Biochemist: A lone tyrosine sits among the charged side chains of this mostly helical site. The target is a YlbF family regulator from a candidate division WWE3 bacterium, and the binder is an antibody Fv, numbered sequentially along each chain.

Target: MTASLTAKQIKEKIQSYQAELEELTQKYNELVKKGGGGRVIHEDAASEYKFFKRKVLEGRIKLTEEIIDEYQNLLEN

Starting design: VH: EVQLVESGGGLVQPGGSLRLSCAASGFTVGKYAMHWVRQAPGKGLEWVAGISPDGSETYYADSVKGRFTISADTSKNTAYLQMNSLRAEDTAVYYCARDPRQSFNYFKYWGQGTLVTVSS VL: DIQMTQSPSSLSASVGDRVTITCRASQDIEDKLAWYQQKPGKAPKLLISWAESLASGVPSRFSGSGSGTDFTLTISSLQPEDFATYYCQQWYSFPLTFGQGTKVEIK

The two are predicted to dock like this:
């Protein structure tokens, strides 16, 4: 966190993270559409890789949302 | 700001048909999954149907499969629930709901609901 | 299909009490669980997503916990405006399913 961000700078940060969130969401949706949603432990290496990649994307999406919320709170205060 | 407004509810006889509408504002219908959730009087919530943003996938609860059809018209920014072969147990308030993003099927945005009564 | 079972079905509590509601899934749903509050005549309101993430604008006295099959919604100090029915909902797989609800009454 930096001191003295302007409202314009905060809005630009929010827009940047929102664009990242959209990109991450598209990757997640494509992965889940191809059957990567459930846990499949024993089938093959490709299924385990898709499961792992899904969990990574979930974590990145949640973190990005938290960052956006933090910047939005700064804008309101 | 996201808003959802349901309409088209009313009194209908068993075996009849009714089409519910969900007019959306503050977002584009074709970019989010849309859902219908109903609640019979004095009862809990029951998910009924969902449609993917591009309309390529539709999902239904077993209780309505084959009788209800969910659809969306992006030019009117509206989702629909076509209800055929209605039964008394379909009596409920029907809510339109939207997920926060595709594949995260929990509902931050809800309409106010429209009542469907199926009775002779 | 994933069954969601809430406990208790109803409860009465006093203002200031700590209230705990549980939700059990019939199979592992990871953290893909949401909690809703519904007041009579109103649409449900999202309280918690991802089992533990507080939705924007929801008072901090609400919290969620759990993963896998056992989940808990806690109200740390019950307020008069918390009179409502509470629902859990899994979003791990279709069909999406809700618990049967827990009615919270204020003494």
């Amino acid at each position: 966190m930096t001191a003295s961000l302007t409202a314009k700078q905060i809005k630009e940060k929010i827009q940047s993270y929102q664009a990242e969130l959209e990109e991450l969401t598209q990757k997640y949706n494509e992965l889940v559409k191809k059957g990567g949603g459930g846990r499949v432990i024993h089938e093959d290496a490709a299924s385990e890789y898709k499961f792992f990649k899904r969990k990574v994307l979930e974590g990145r999406i949640k973190l990005t949302e938290e960052i956006i919320d933090e910047y939005q709170n700064l804008l309101e205060n | 700001e996201v808003q959802l407004v349901e309409s088209g509810g009313g009194l209908v006889q068993p075996g009849g048909s009714l089409r519910l509408s969900c007019a959306a504002s503050g977002f584009t219908v074709g970019k989010y999954a849309m859902h219908w959730v109903r609640q019979a009087p004095g009862k809990g919530l029951e998910w009924v149907a969902g449609i993917s943003p591009d309309g390529s996938e539709t999902y239904y609860a077993d209780s309505v499969k084959g009788r209800f059809t969910i659809s969306a018209d992006t030019s009117k920014n509206t989702a629909y629930l076509q209800m055929n072969s209605l039964r008394a147990e379909d009596t409920a308030v029907y809510y339109c709901a939207r997920d926060p993003r595709q594949s995260f099927n929990y509902f931050k945005y809800w309409g106010q609901g429209t009542l469907v009564t199926v009775s002779s | 299909d994933i069954q969601m079972t809430q406990s208790p079905s109803s409860l009465s509590a006093s203002v200031g009490d700590r209230v705990t509601i549980t939700c059990r899934a019939s199979q592992d749903i990871e953290d893909k669980l949401a909690w809703y509050q519904q007041k009579p005549g109103k649409a449900p309101k999202l309280l918690i997503s991802w089992a533990e993430s507080l939705a924007s604008g929801v008072p901090s006295r609400f919290s969620g916990s759990g993963s896998g099959t056992d989940f808990t919604l806690t109200i740390s100090s019950l307020q008069p405006e918390d009179f409502a029915t509470y629902y859990c909902q899994q979003w791990y797989s279709f069909p999406l399913t809700f618990g049967q609800g827990t009615k919270v009454e204020i003494k």

Structural biologist: That is Tyr28; residues without a VH or VL label are the target's. Every structure and outcome here comes from prediction, not from measurement. At the start, CDR-H3 lies against Thr25, Tyr28, Ile61 and Glu65, while VL faces Arg54, Lys55, Glu58 and Lys62.

Biochemist: VH Phe104, in CDR-H3, rests against Tyr28 and Ile61. What does changing VH phenylalanine 104 to tryptophan do?

Structural biologist: The variant ranks about level with the start, which remains the working design. In a shifted pose, tryptophan keeps both contacts, reaches Arg39 and hydrogen-bonds to Glu65, with no evident net benefit.

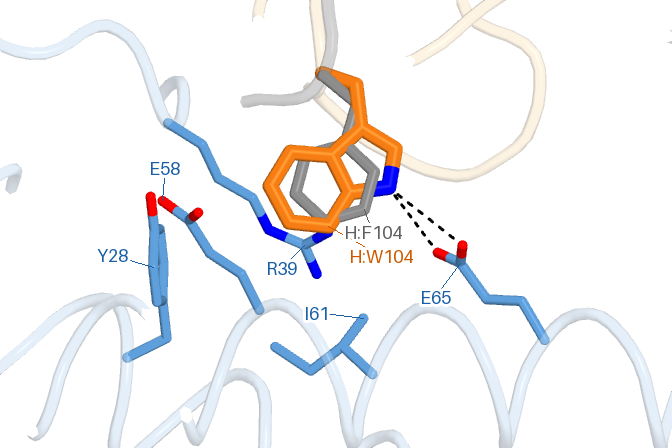
VH phenylalanine 104 to tryptophan, old binder overlaid on the new pose, with the old side chain gray, the new orange, and target residues including Tyr28, Ile61 and Glu65 blue. These views use one predicted model apiece and draw its polar contacts as dashes; a bond that most other predictions lack is treated as absent in the text.

Biochemist: In CDR-L1, VL Glu30 forms salt bridges with Arg54 and Lys55; in CDR-L2, VL Trp50 lies against Glu58 and Lys62. How about VL glutamate 30 to aspartate with VL tryptophan 50 to tyrosine?

Structural biologist: That ranks far lower, and no reliable pose emerges. Both substitutions keep the general chemistry but shrink the side chain, so reach may matter at either position.

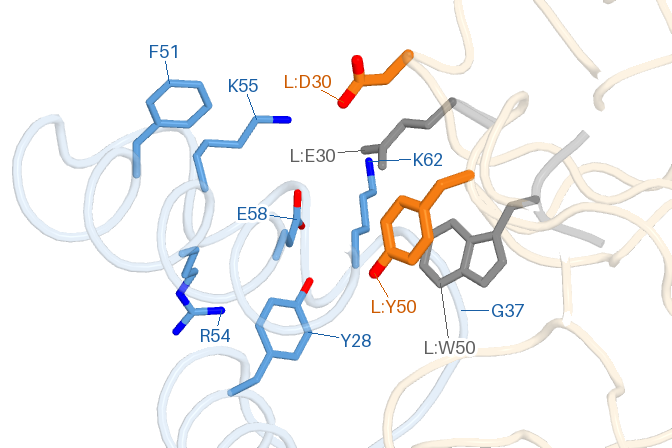
VL glutamate 30 to aspartate and tryptophan 50 to tyrosine, with target Arg54, Lys55, Glu58 and Lys62.

Biochemist: In CDR-H3, VH Arg101 touches Leu21 and Thr25 and pairs with Glu65, while VH Ser103 hydrogen-bonds to Asn29. What of VH arginine 101 to asparagine plus VH serine 103 to alanine?

Structural biologist: The pair ranks higher and becomes the working design. Asparagine touches Thr25 and hydrogen-bonds to Glu65, and alanine nestles against Thr25 and Tyr28. The pose moves, pairing VH Lys31 with Glu22 and VH Lys108 with Asp69 but separating VL Asp31 from Lys62. Smaller side chains may let the loop settle better, though neither earns the credit alone.

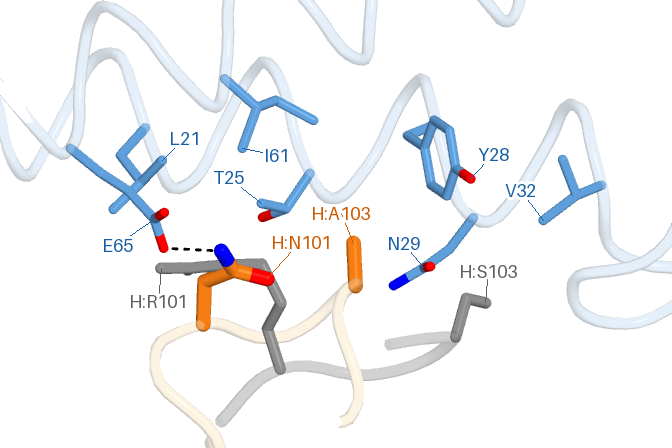
VH arginine 101 to asparagine and serine 103 to alanine, with target Thr25, Tyr28, Asn29 and Glu65.

Biochemist: So VH Lys31, in CDR-H1, now meets Glu22, and VL Ser53, in CDR-L2, hydrogen-bonds to Lys62. What follows from VH lysine 31 to glutamate with VL serine 53 to isoleucine?

Structural biologist: A much lower rank. The binder shifts, glutamate finds no stable partner, and isoleucine only grazes Lys62. Losing both polar interactions probably hurts, and Glu22 may repel the new acid.

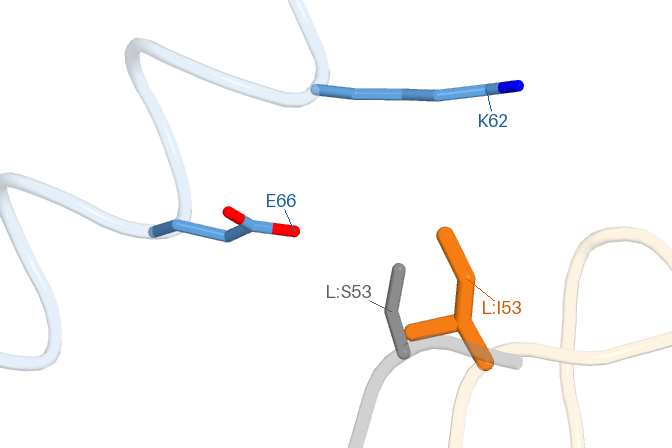
VL serine 53 to isoleucine, with target Lys62 and Glu66.

Biochemist: And VL glutamate 30 to asparagine alone? The glutamate bridges Arg54 and Lys55 but also sits near acidic Glu58.

Structural biologist: It ranks far lower, without a dependable pose. I infer that those salt bridges outweigh any repulsion from Glu58, and that a short, neutral amide cannot replace them.

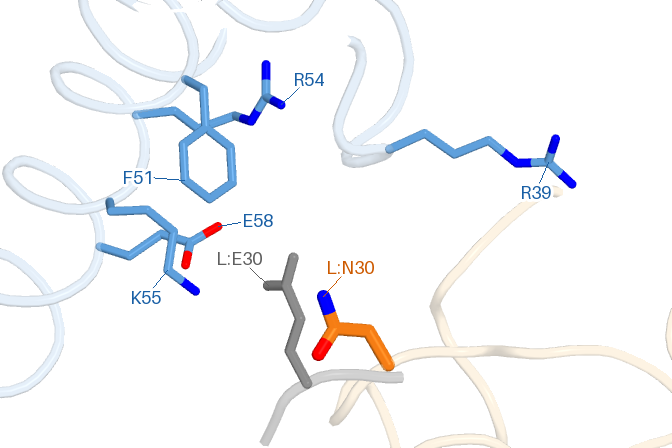
VL glutamate 30 to asparagine, with target Arg54, Lys55 and Glu58.

Biochemist: In CDR-H3, VH Pro100 just brushes Glu65, and VH Phe107 has no consistent target contact. How do VH proline 100 to arginine and VH phenylalanine 107 to leucine fare?

Structural biologist: They rank higher, and both carry forward. Arginine forms salt bridges with Glu65 and Asp69, while VH Lys108 loses Asp69 and VL Trp50 gains a hydrogen bond to Glu65. A positive charge plausibly suits these acids, one helical turn apart. Leucine stays off the target but could contribute indirectly.

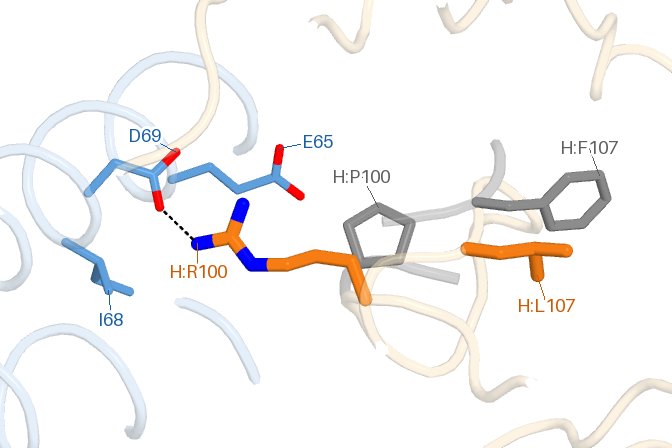
VH proline 100 to arginine and phenylalanine 107 to leucine, with target Glu65, Ile68 and Asp69.

Biochemist: VH Tyr32, in CDR-H1, skims Gln18 and Glu22, and VL Ser53 now hydrogen-bonds to Glu66. What about VH tyrosine 32 to leucine with VL serine 53 to phenylalanine?

Structural biologist: This variant ranks lower. In an altered pose, leucine has no lasting contact, phenylalanine hardly reaches Lys62 and Glu66, and VH Lys31 loses Glu22. Each substitution removes a hydroxyl, which these polar surfaces may prefer.

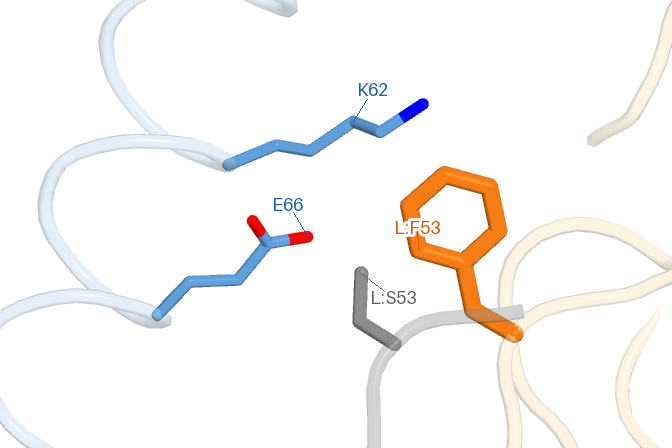
VL serine 53 to phenylalanine, with target Lys62 and Glu66.

Biochemist: Take VH lysine 31 to asparagine and VH asparagine 101 to tyrosine. The lysine pairs with Glu22; VH Asn101 touches Leu21 and Thr25 and hydrogen-bonds to Glu65.

Structural biologist: Together they rank far lower. VH Asn31 has no steady partner, tyrosine keeps only Thr25, and VL loses hydrogen bonds to Glu65, Glu66 and Asn73. The missing charge, the bulky ring or both could be responsible.

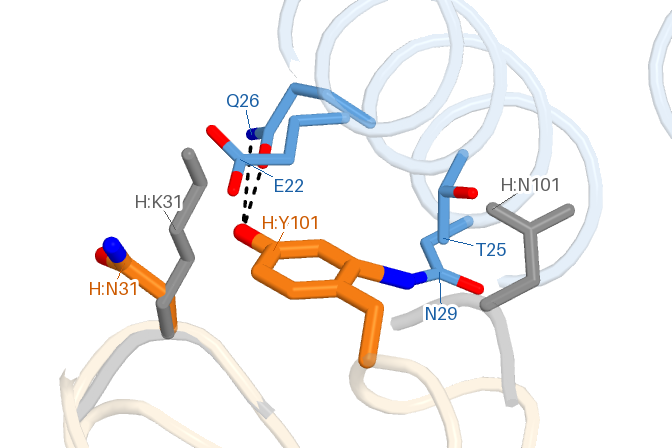
VH asparagine 101 to tyrosine and lysine 31 to asparagine, old binder overlaid on the new pose, with target Glu22 and Thr25.

Biochemist: VH Asp54, in CDR-H2, makes no stable target contact, while VH Tyr106, in CDR-H3, hydrogen-bonds to Glu65. Where does VH aspartate 54 to glycine with VH tyrosine 106 to threonine rank?

Structural biologist: Lower than the working design. Neither new residue holds onto the target. Threonine is probably too short to reach Glu65, although glycine might also loosen its own loop.

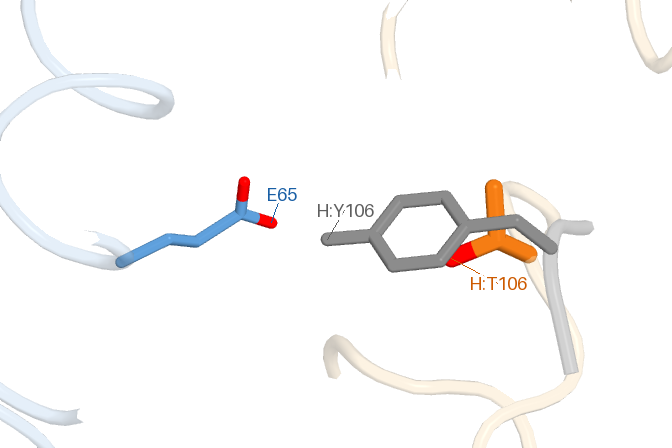
VH tyrosine 106 to threonine, with target Glu65.

Biochemist: VH Gln102, in CDR-H3, lightly touches Glu22 and Thr25, and VL Ser53 still bonds to Glu66. What about VH glutamine 102 to glutamate plus VL serine 53 to arginine?

Structural biologist: The rank is essentially unchanged, so neither is kept. Glutamate meets Thr25 and hydrogen-bonds to Asn29, and arginine pairs with Glu66. But the pose shifts, and losses such as the bond from VL Trp50 to Glu65 may cancel those gains.

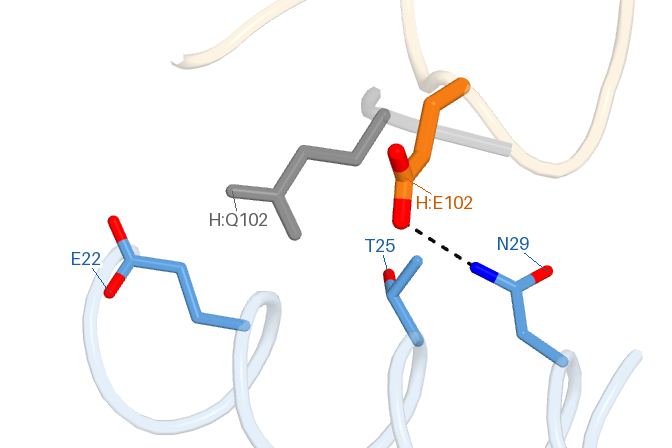
VH glutamine 102 to glutamate, with target Glu22, Thr25 and Asn29.

Biochemist: VH Arg100 bridges Glu65 and Asp69, and VL Asp31, in CDR-L1, sits near the like-charged Glu58. How does VH arginine 100 to leucine with VL aspartate 31 to lysine do?

Structural biologist: It ranks lower. With the binder repositioned, leucine leans on Glu65 but cannot form salt bridges, and lysine finds no steady partner. Losing the arginine's charge likely costs more than relieving the repulsion returns.

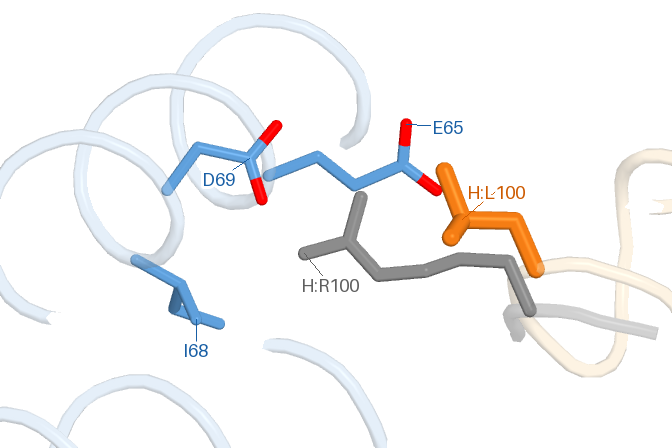
VH arginine 100 to leucine, with target Glu65, Ile68 and Asp69.

Biochemist: What happens with VL glutamate 30 to tryptophan, replacing the partner of Arg54 and Lys55?

Structural biologist: The variant ranks much lower. The pose changes, and the ring lies against Gly37 and Gly38 instead. Alongside the aspartate and asparagine variants, this suggests a need for both negative charge and reach, though aspartate never appears alone.

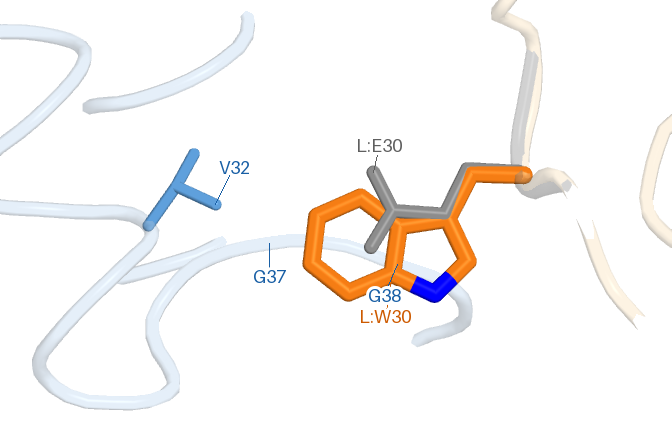
VL glutamate 30 to tryptophan, old binder overlaid on the new pose, with target Val32, Gly37 and Gly38.

Biochemist: Neither VL Glu52, in CDR-L2, nor VL Tyr92, in CDR-L3, consistently touches the target. What comes of VL glutamate 52 to aspartate and VL tyrosine 92 to glutamate?

Structural biologist: They rank higher, giving a new working design. Aspartate forms a salt bridge with Lys62, despite nearby Glu66, and glutamate forms one with the loop residue Arg39. Matching these basic residues with acids probably helps, but the contributions cannot be separated.

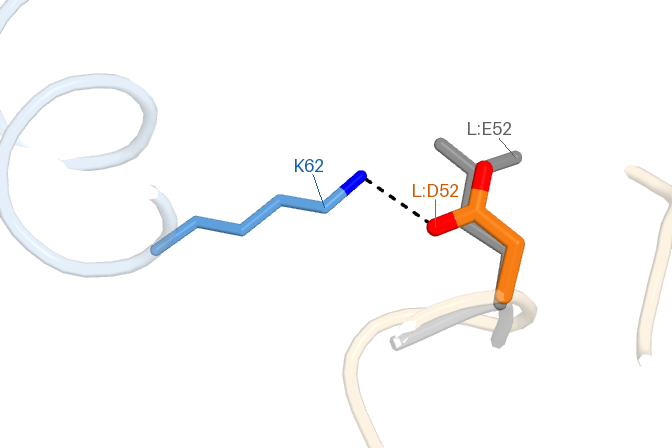
VL glutamate 52 to aspartate, with target Lys62.

Biochemist: VL Asp28, in CDR-L1, now pairs with Arg39 too, and VL Ala55, in CDR-L2, grazes Asp69. How about VL aspartate 28 to asparagine with VL alanine 55 to proline?

Structural biologist: That combination ranks lower. Asparagine loses Arg39, while proline still only skims Asp69 and neighboring VL Ser56 loses a hydrogen bond to Gln72. Either the lost charge or a constrained backbone could explain it.

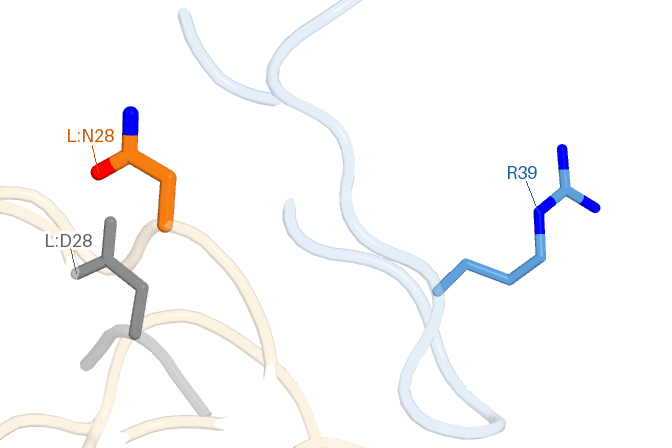
VL aspartate 28 to asparagine, with target Arg39.

Biochemist: The framework residue VL Ser49 makes glancing contact with Glu65. What does VL serine 49 to asparagine do?

Structural biologist: It ranks about the same and is not adopted. Asparagine scarcely reaches Glu65 either, so it seems to offer nothing new.

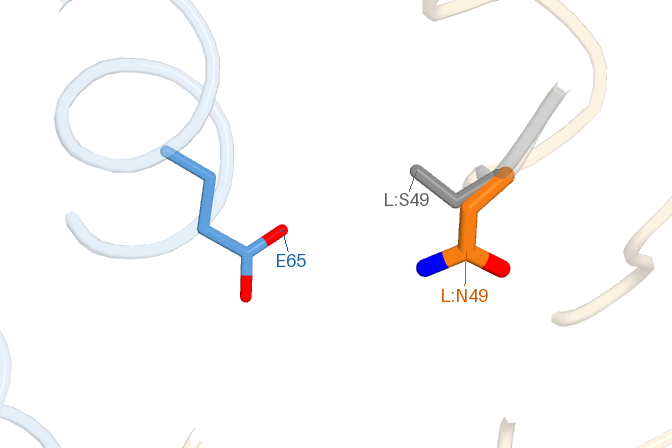
VL serine 49 to asparagine, with target Glu65.

Biochemist: VL Trp91, in CDR-L3, has no stable target contact. What about VL tryptophan 91 to tyrosine?

Structural biologist: This one ranks higher and is kept. Tyrosine also stays off the target, and the contacts don't explain the gain.

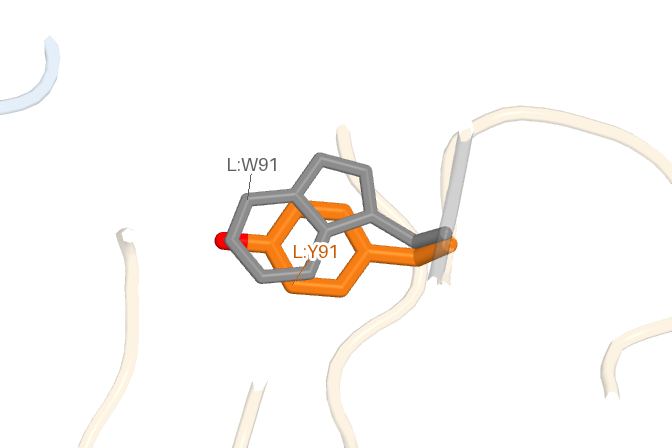
VL tryptophan 91 to tyrosine, with no target residue close enough to draw.

Biochemist: VH Arg100 now lies against Glu65 and bridges to Asp69, while VL Asp52 pairs with Lys62. How does VH arginine 100 to histidine with VL aspartate 52 to tyrosine compare?

Structural biologist: It ranks far lower, with no trustworthy pose to inspect. Histidine is mostly neutral and tyrosine uncharged, so both salt bridges are presumably lost.

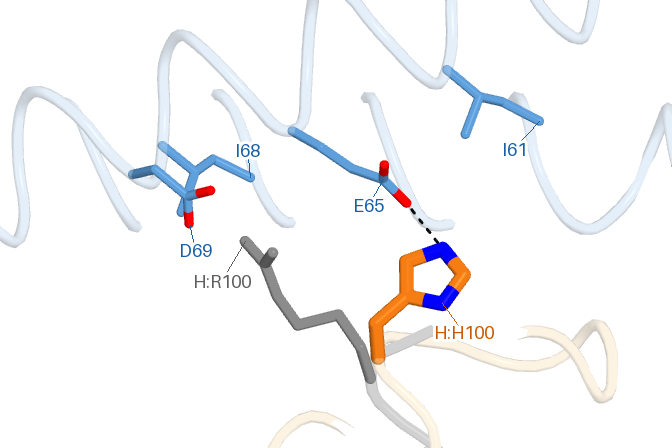
VH arginine 100 to histidine, with target Glu65 and Asp69.

Biochemist: Which design is best overall?

Structural biologist: The working design that gains VL Tyr91. It also carries VH Arg100, VH Asn101, VH Ala103, VH Leu107, VL Asp52 and VL Glu92. It ranks far higher than the start, with a confidently predicted interface.

Final design: VH: EVQLVESGGGLVQPGGSLRLSCAASGFTVGKYAMHWVRQAPGKGLEWVAGISPDGSETYYADSVKGRFTISADTSKNTAYLQMNSLRAEDTAVYYCARDRNQAFNYLKYWGQGTLVTVSS VL: DIQMTQSPSSLSASVGDRVTITCRASQDIEDKLAWYQQKPGKAPKLLISWADSLASGVPSRFSGSGSGTDFTLTISSLQPEDFATYYCQQYESFPLTFGQGTKVEIK

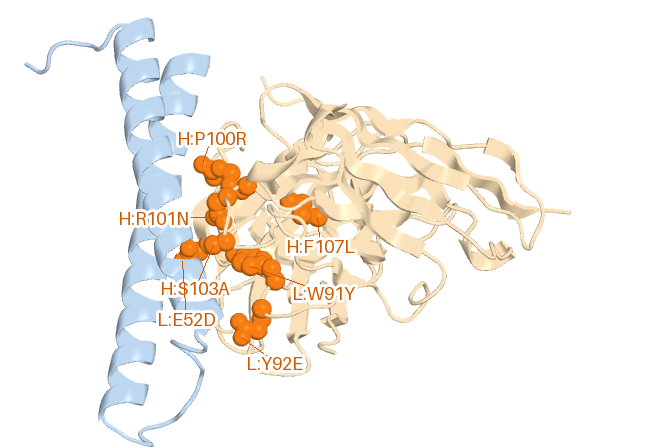
The whole final complex, target pale blue and binder pale orange, with side chains that differ from the start as orange spheres.

Biochemist: So what does this target want from a binder?

Structural biologist: The predictions favor matching its charges patch by patch. The clearest case is VL Glu30, a long acid reaching Arg39, Arg54 and Lys55. Paired substitutions also support acids at VL 52 for Lys62 and VL 92 for Arg39, and arginine at VH 100 beside Glu65 and Asp69.

Against Leu21, Thr25 and Tyr28, they favor compact VH Asn101 and VH Ala103, next to an aromatic at VH 104 that covers Tyr28 and Ile61. VH Asn101, VH Tyr106 and VL Trp50 supply hydrogen bonds to Glu65, and a polar residue at VL 53 suits Glu66. Tyrosine is preferred to tryptophan at VL 91, for reasons unclear.

They argue against neutralizing VL Glu30 and, less certainly because the substitutions come in pairs, against shortening it, removing the charge at VH 31 or VH 100, placing a ring at VH 101, or trading interface hydroxyls for hydrophobic side chains.